Fitting a helical minibinder to a DUF1857 protein

The chemical problem at this site is how to cover hydrophobic side chains while accommodating the charged and polar groups among them. The target, a DUF1857 domain-containing protein from Pseudohongiella, presents this mixed surface across helices, strands and loops, and the binder is a 66-residue helical minibinder. All structures here are predicted, and every change in binding comes from a computational model's scoring of them, with nothing measured.

Target sequence: MEFEHIIEVNDLSNPDMLALSREVLWQGLVYRASYPDHFNPALSCRLEPGTENRFVRCIDVGELQLRDEVTLVPMQEIHTLIDGRTQAMHAESVTSIDEPEPGRLFVRFRYRRDAIAVEGGLNANDYLKEAYRQQDLEAIKTIREMAANKQLSGNSGH

Starting binder: MSSERRRREEEEERRRIRFALEGIRMLAKLLKDSEDPADEALLEMLAAILRFIAEVLARRAERRRR

This is the structural model for those sequences.
């Protein structure tokens, strides 16, 4: 199944909200891609050696063990692939930064993944889509909190 | 910070918590009846996400009451 949603990162109508730069937002998204277990403690994650822009995440969720290939397009997109030909599920994602005007930042989340096939699973697939949307909303909130605490400064050297 | 914005945010969080709890209840039924390993894997992933969302939002709502 394929689905997408978009989150406005800078709400310019809210004066109490810190406006993020594209650079700080990018560093937050890369941090989430590298340490997804810091965003969802139900996960365990270990990184395999790779390049700066291409690496593998080994993710444990309960009894599932998943190998997730990550590709970075600096300052633009993060691509992930769990190859269902060799694993329990197939999941592709693209997280991209949209900046239609300077300082108006959005993050677009696109998913292409296996659907739940069991009878009565239509409701479960709707919950799956909304659960991803809500998890992404919480991730953006966490990135904003890290930025406000000066934990993101355009430097990925945590 | 306006009280209308705060009230709207609290209402949305309560809706999201209810969504997560209803989803967990539904998943418990589906996991009990599922025999397909691929569906079981997807349902486990969904359950982990929904449980996390419910816990985060419940803690946030509790802090606001104090």
């Amino acid at each position: 199944m394929e689905f997408e949603h978009i989150i406005e990162v800078n709400d310019l109508s809210n004066p109490d909200m810190l406006a993020l730069s594209r650079e700080v937002l990018w560093q937050g998204l890369v941090y989430r891609a590298s340490y997804p277990d810091h965003f969802n403690p139900a996960l365990s994650c270990r990184l395999e050696p790779g390049t700066e822009n291409r690496f593998v995440r080994c993710i444990d969720v309960g009894e599932l063990q998943l190998r997730d290939e990550v590709t970075l397009v600096p300052m633009q997109e993060i691509h992930t692939l769990i190859d269902g030909r060799t694993q329990a599920m197939h999941a592709e994602s693209v997280t991209s930064i949209d900046e239609p005007e300077p300082g108006r930042l959005f993050v677009r989340f696109r998913y292409r993944r296996d659907a739940i096939a069991v009878e009565g699973g239509l409701n479960a697939n709707d919950y799956l889509k909304e659960a991803y949307r809500q998890q992404d909303l919480e991730a953006i909130k966490t990135i904003r909190e890290m930025a406000a605490n000066k934990q993101l400064s355009g430097n990925s050297g945590h | 910070m306006s009280s209308e914005r705060r009230r709207r945010e609290e209402e949305e969080e309560r809706r999201r918590i209810r969504f997560a709890l209803e989803g967990i209840r539904m998943l418990a039924k589906l996991l009990k009846d599922s025999e397909d390993p691929a569906d079981e894997a997807l349902l486990e992933m969904l359950a982990a996400i929904l449980r996390f969302i419910a816990e985060v939002l419940a803690r946030r709502a509790e802090r606001r009451r104090r």

At the start, F19 and M26 on binder helix 1 lie against target Y127. Helix 2 lays L42, M45, L46, I49 and I53 across a surface that includes target M89, I116, L128 and A131, while binder R16 and R60 form salt bridges with target E138. All mutations are in the binder, and each variant is built on and compared with the reference, meaning the best design so far.

L42N, in helix 2, is predicted to improve binding. The leucine rests against target M89 and D114 through I116. Asparagine keeps the I116 contact and adds hydrogen bonds to target R113 and the backbone of D114, so it plausibly gains by engaging polar groups that leucine cannot. This variant becomes the reference.

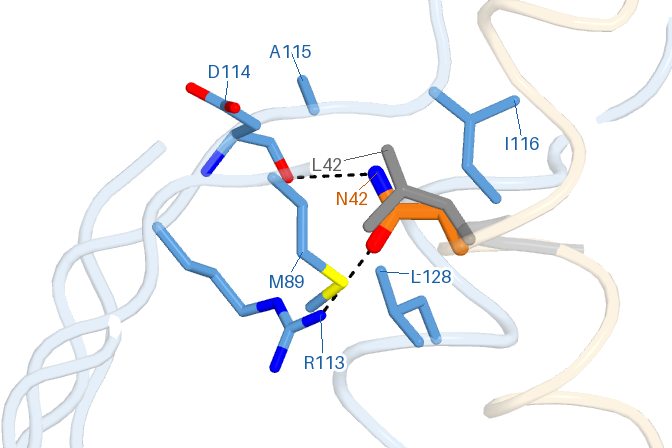
L42N beside target M89, R113, D114 and I116, with the old side chain gray, the new one orange and target residues blue. Here and below, any dashes link polar atoms that lie close in one sampled model; the description keeps to bonds found in a majority of the models.

R16N, in helix 1, is far inferior by the score. Arginine hydrogen-bonds to target Q134 and pairs with E138, despite the like charge of K141 nearby. With asparagine, the binder cannot be placed reliably. The short, neutral amide probably lacks the reach and charge for those interactions.

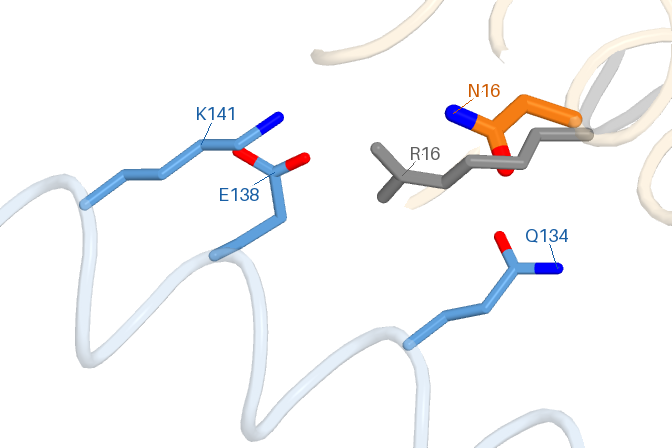
R16N laid onto the earlier design's pose, with target Q134, E138 and K141.

I53V is predicted to impair binding. This helix 2 isoleucine touches target A131 and Q134, whereas valine, a carbon smaller, reaches only Q134. Binder N42 also loses its backbone hydrogen bond. In this pose, the extra carbon seems useful for reaching the small target alanine.

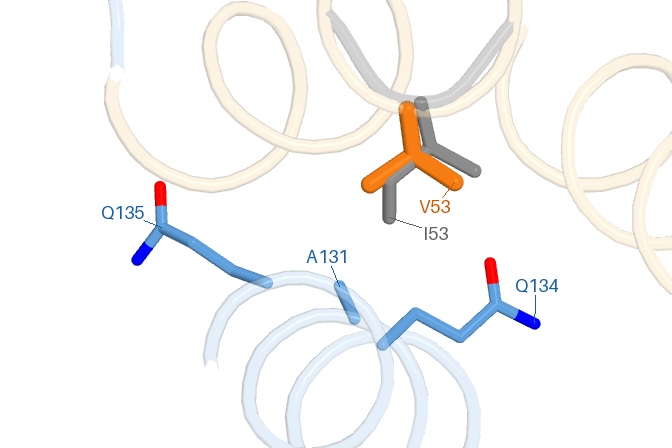
I53V near target A131, Q134 and Q135.

N42H scores as inferior to the reference. Histidine sits against target M89, D114 and I116 but makes neither of asparagine's hydrogen bonds, and binder D39 loses its bond to the backbone of target V118. The ring may be an awkward shape for this space.

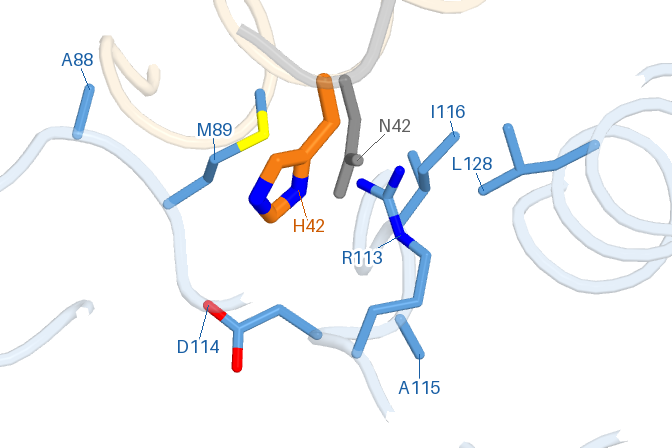
N42H among target M89, R113, D114 and I116.

M45K is predicted to impair binding severely. The helix 2 methionine lies against V61 on a target strand, and the lysine variant yields no trustworthy complex. Both side chains are long and flexible, so the likely cost is bringing a charge onto a nonpolar patch.

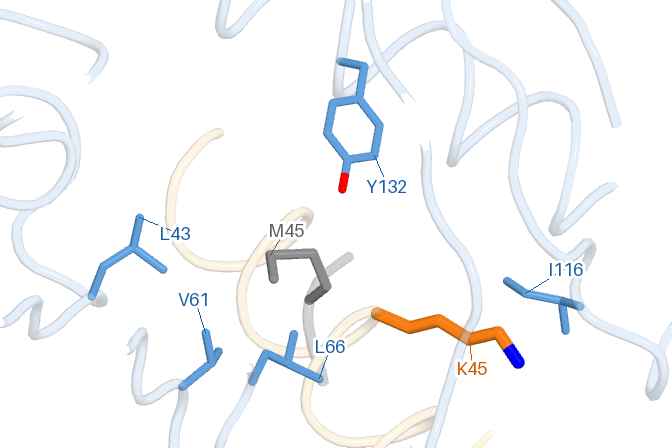
M45K laid onto the earlier design's pose, with target V61, L66 and Y132.

R16E, G23D and L46I together are far inferior by the score. They reverse the charge facing target E138, put an acid where glycine grazes target Y127, and reshape a leucine that contacts target Y127 and L128. No dependable pose emerges, and the mutations' separate effects cannot be told apart.

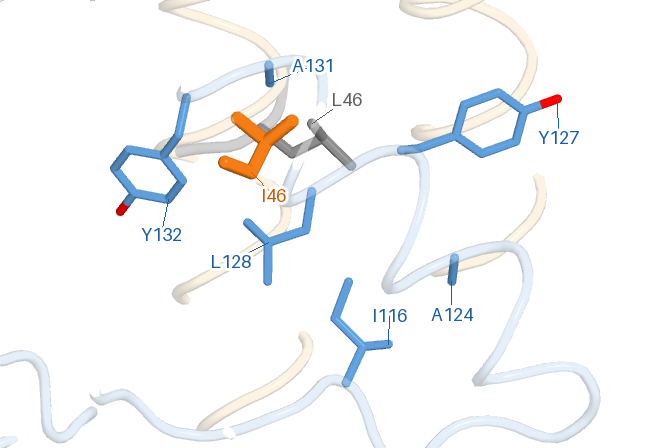
L46I with target Y127, L128 and A131.

E44G is predicted to impair binding. The glutamate only brushes target V61, E63 and L64, and glycine still brushes V61, so direct contacts explain little. Glycine may loosen helix 2, which would fit the loss of the nearby bond from binder N42 to the target D114 backbone.

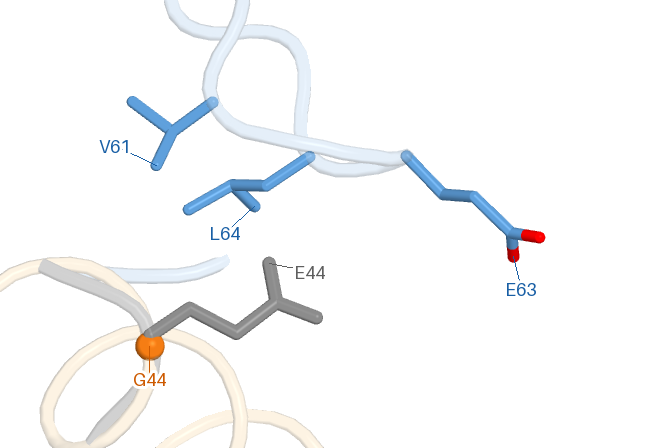
E44G beside target V61, E63 and L64.

I49F, in helix 2, comes out far inferior by the score. Phenylalanine retains isoleucine's contacts with target A131, Y132 and Q135 and adds L128, but binder L50 leaves target A131 and binder N42 loses its backbone bond. With these neighbors, the ring seems to fit at the expense of the surrounding interface.

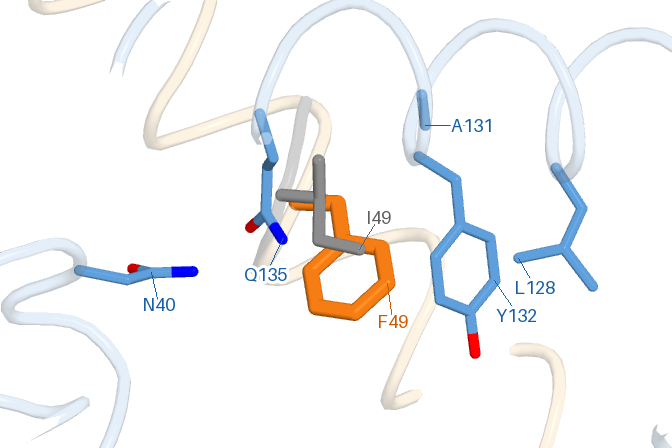
I49F among target L128, A131, Y132 and Q135.

F19Q is predicted to impair binding greatly. The helix 1 phenylalanine lies against target Y127 and E130, while glutamine hardly reaches Y127. A flexible, polar amide is probably a poor substitute for a broad nonpolar face beside a tyrosine.

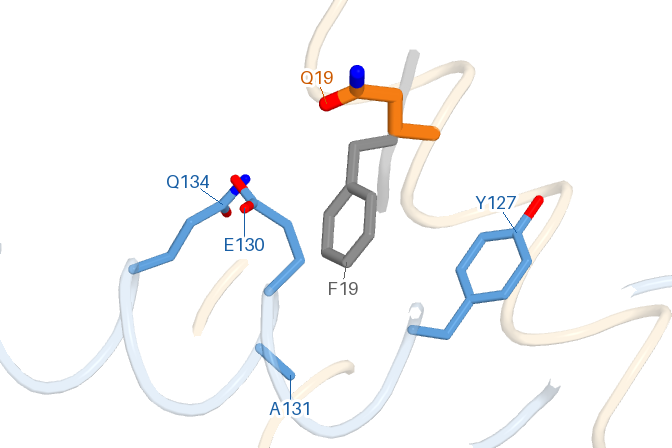
F19Q next to target Y127 and E130.

I53T is inferior by the score. Like valine, threonine keeps target Q134 and gives up A131. The two replacements differ in polarity but are similar in size, which suggests that lost reach is the shared problem in this reference.

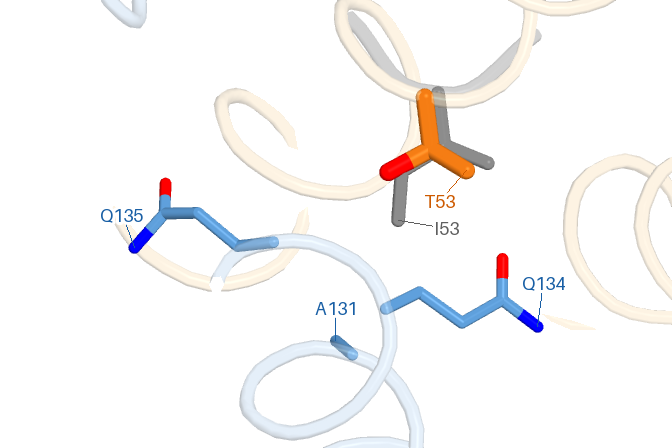
I53T with target A131, Q134 and Q135.

F19L is predicted to impair binding, though less than F19Q. Leucine still contacts target Y127 and E130. The ordering suggests that nonpolar bulk does part of the job here and that a flat aromatic ring does it more fully.

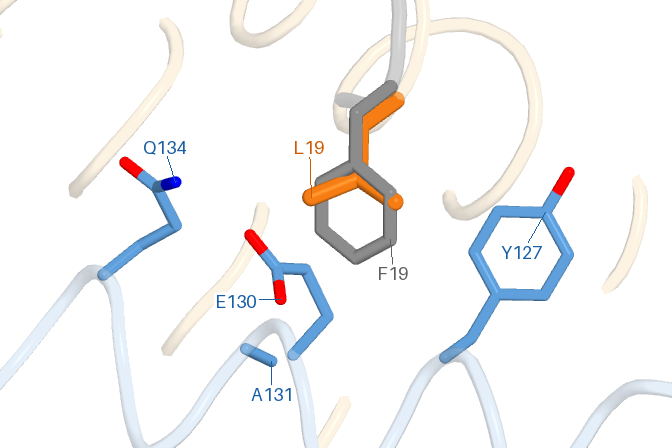
F19L beside target Y127 and E130.

The combination of F19I, M26F and I53N is far inferior by the score. It removes the ring beside target Y127, puts a rigid ring where methionine meets target L122, A124 and Y127, and places an amide opposite target A131. The modelled complex is too uncertain to interpret, and no single mutation can be blamed.

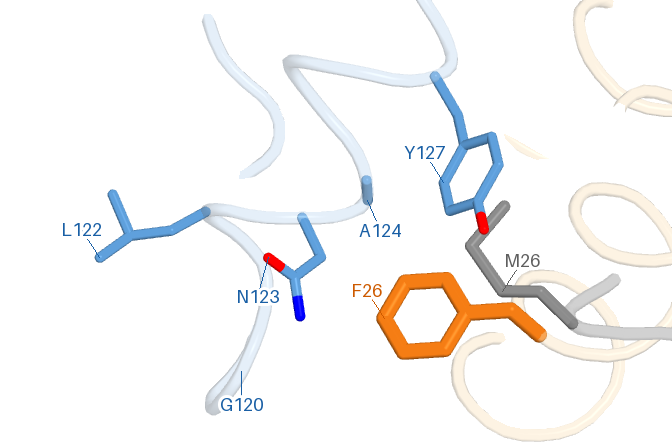
M26F near target L122, A124 and Y127.

N42I is predicted to improve binding. Isoleucine gives up asparagine's hydrogen bonds and nestles against target M89, D114, I116 and L128, the last of which the original leucine does not contact. Binder R5 also gains a hydrogen bond to target N14. Since asparagine beats both leucine and histidine, and isoleucine beats asparagine, fit appears to matter more here than polarity alone. I42 is carried forward in the new reference.

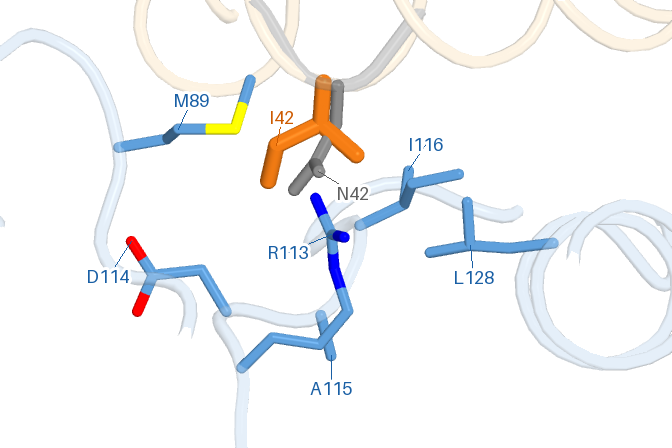
N42I among target M89, D114, I116 and L128.

D39L, E44V and I53R in one variant are predicted to impair binding sharply. In the reference, binder D39 hydrogen-bonds to the backbone of target A117 and V118, and binder E44 to that of target E63. Nonpolar side chains cannot do this, and arginine brings a long, charged group toward target A131. Any of these could contribute, and there is no credible pose to inspect.

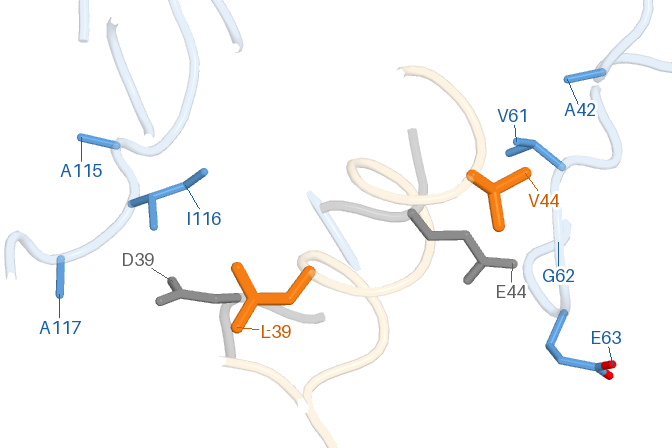
D39L and E44V with target V61, E63, I116 and A117.

I49F, now made alongside I42, is far inferior by the score. The ring contacts target N40 and Q135, abandoning isoleucine's contacts with A131 and Y132, while binder D39 loses part of its hold on the target loop. Again the surroundings appear to accommodate the added bulk poorly.

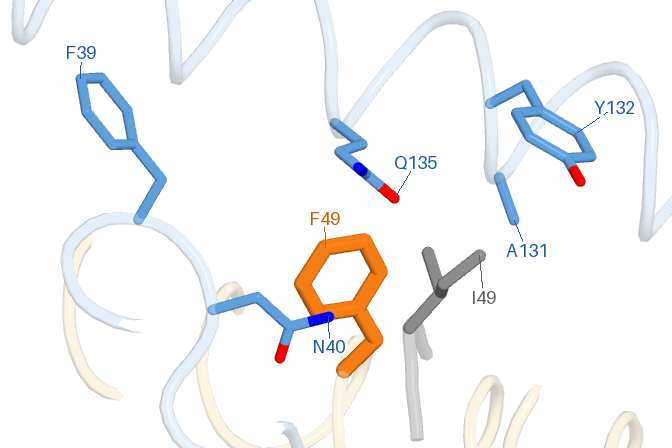
I49F near target N40, A131, Y132 and Q135.

D33R, L46N and I49F together are far superior by the score, and the binder shifts its pose. Where L46 lies against target L128, N46 keeps that contact, adds I116 and hydrogen-bonds to R113. F49 now rests on target A131, Y132 and Q135. On helix 1, D33 has no steady target contact, and R33 only skims target E119, G120 and L122, although its positive charge may suit the glutamate.

In the shifted pose, binder F19 gains target D126 and binder M26 gains target N123, while binder R16 lets go of target Q134 and the bond from binder R5 disappears. One reading is that changing position 46, about a helical turn from 49, lets the ring settle. I49F alone scores poorly on the same reference, so it depends on its company, but neither D33R nor L46N is tested alone. All three mutations pass into the reference.

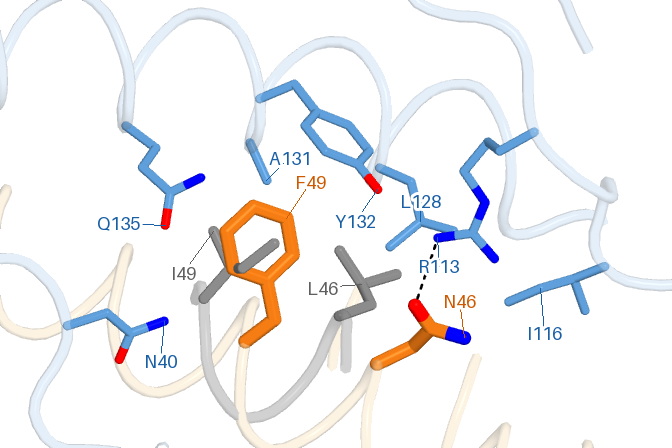
I49F and L46N with target R113, I116, L128, A131, Y132 and Q135.

I53V on this reference leaves predicted binding essentially unchanged. Valine loses target Q135 but keeps A131 and Q134, and binder E22 gains a hydrogen bond to target Y127. Retaining A131 in the shifted pose may explain why a previously costly mutation is now tolerated. The reference keeps I53.

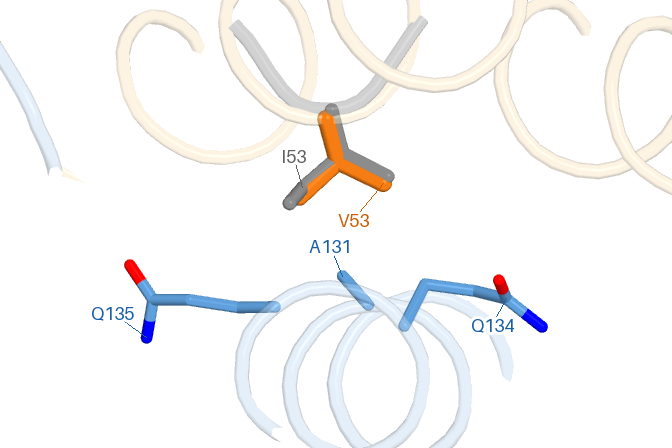
I53V beside target A131, Q134 and Q135.

The best design overall carries D33R, L42I, L46N and I49F. It is far superior to the start by the score, and its interface is predicted with confidence.

Final binder: MSSERRRREEEEERRRIRFALEGIRMLAKLLKRSEDPADEAILEMNAAFLRFIAEVLARRAERRRR

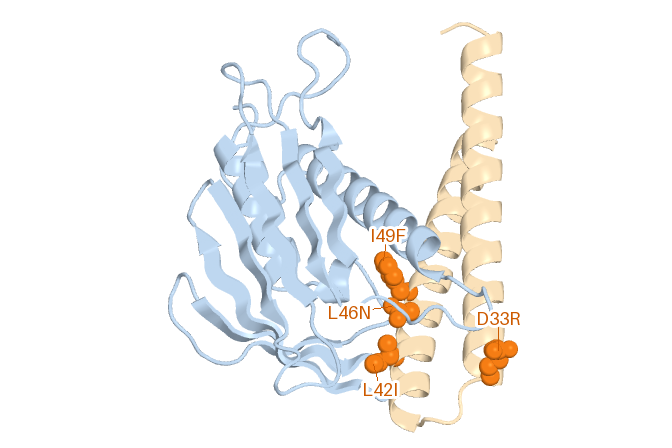
The whole final complex, with the target pale blue, the binder pale orange and side chains that differ from the start as orange spheres.

For this target, the predictions favor a mostly nonpolar helix 2 face with a polar partner for target R113. In the final binder that partner is N46, flanked by I42 against target A88 and M45 against target V61, L64 and M89. Binder position 49 covers target A131, Y132 and Q135, with phenylalanine favored only alongside R33 and N46, and isoleucine preferred in the other settings tried. Position 53 does best with a nonpolar side chain long enough to reach target A131.

On helix 1, the predictions favor an aromatic residue at 19 against target Y127, with M26 covering the adjoining loop. Arginine is preferred to asparagine at 16 in the earlier pose, although binder R60 supplies the final salt bridge to target E138. The changes to avoid are lysine at 45, glutamine or leucine at 19, histidine at 42 and glycine at 44. Size preferences at 49 and 53 appear to depend on the pose, so they are worth testing again whenever the binder shifts.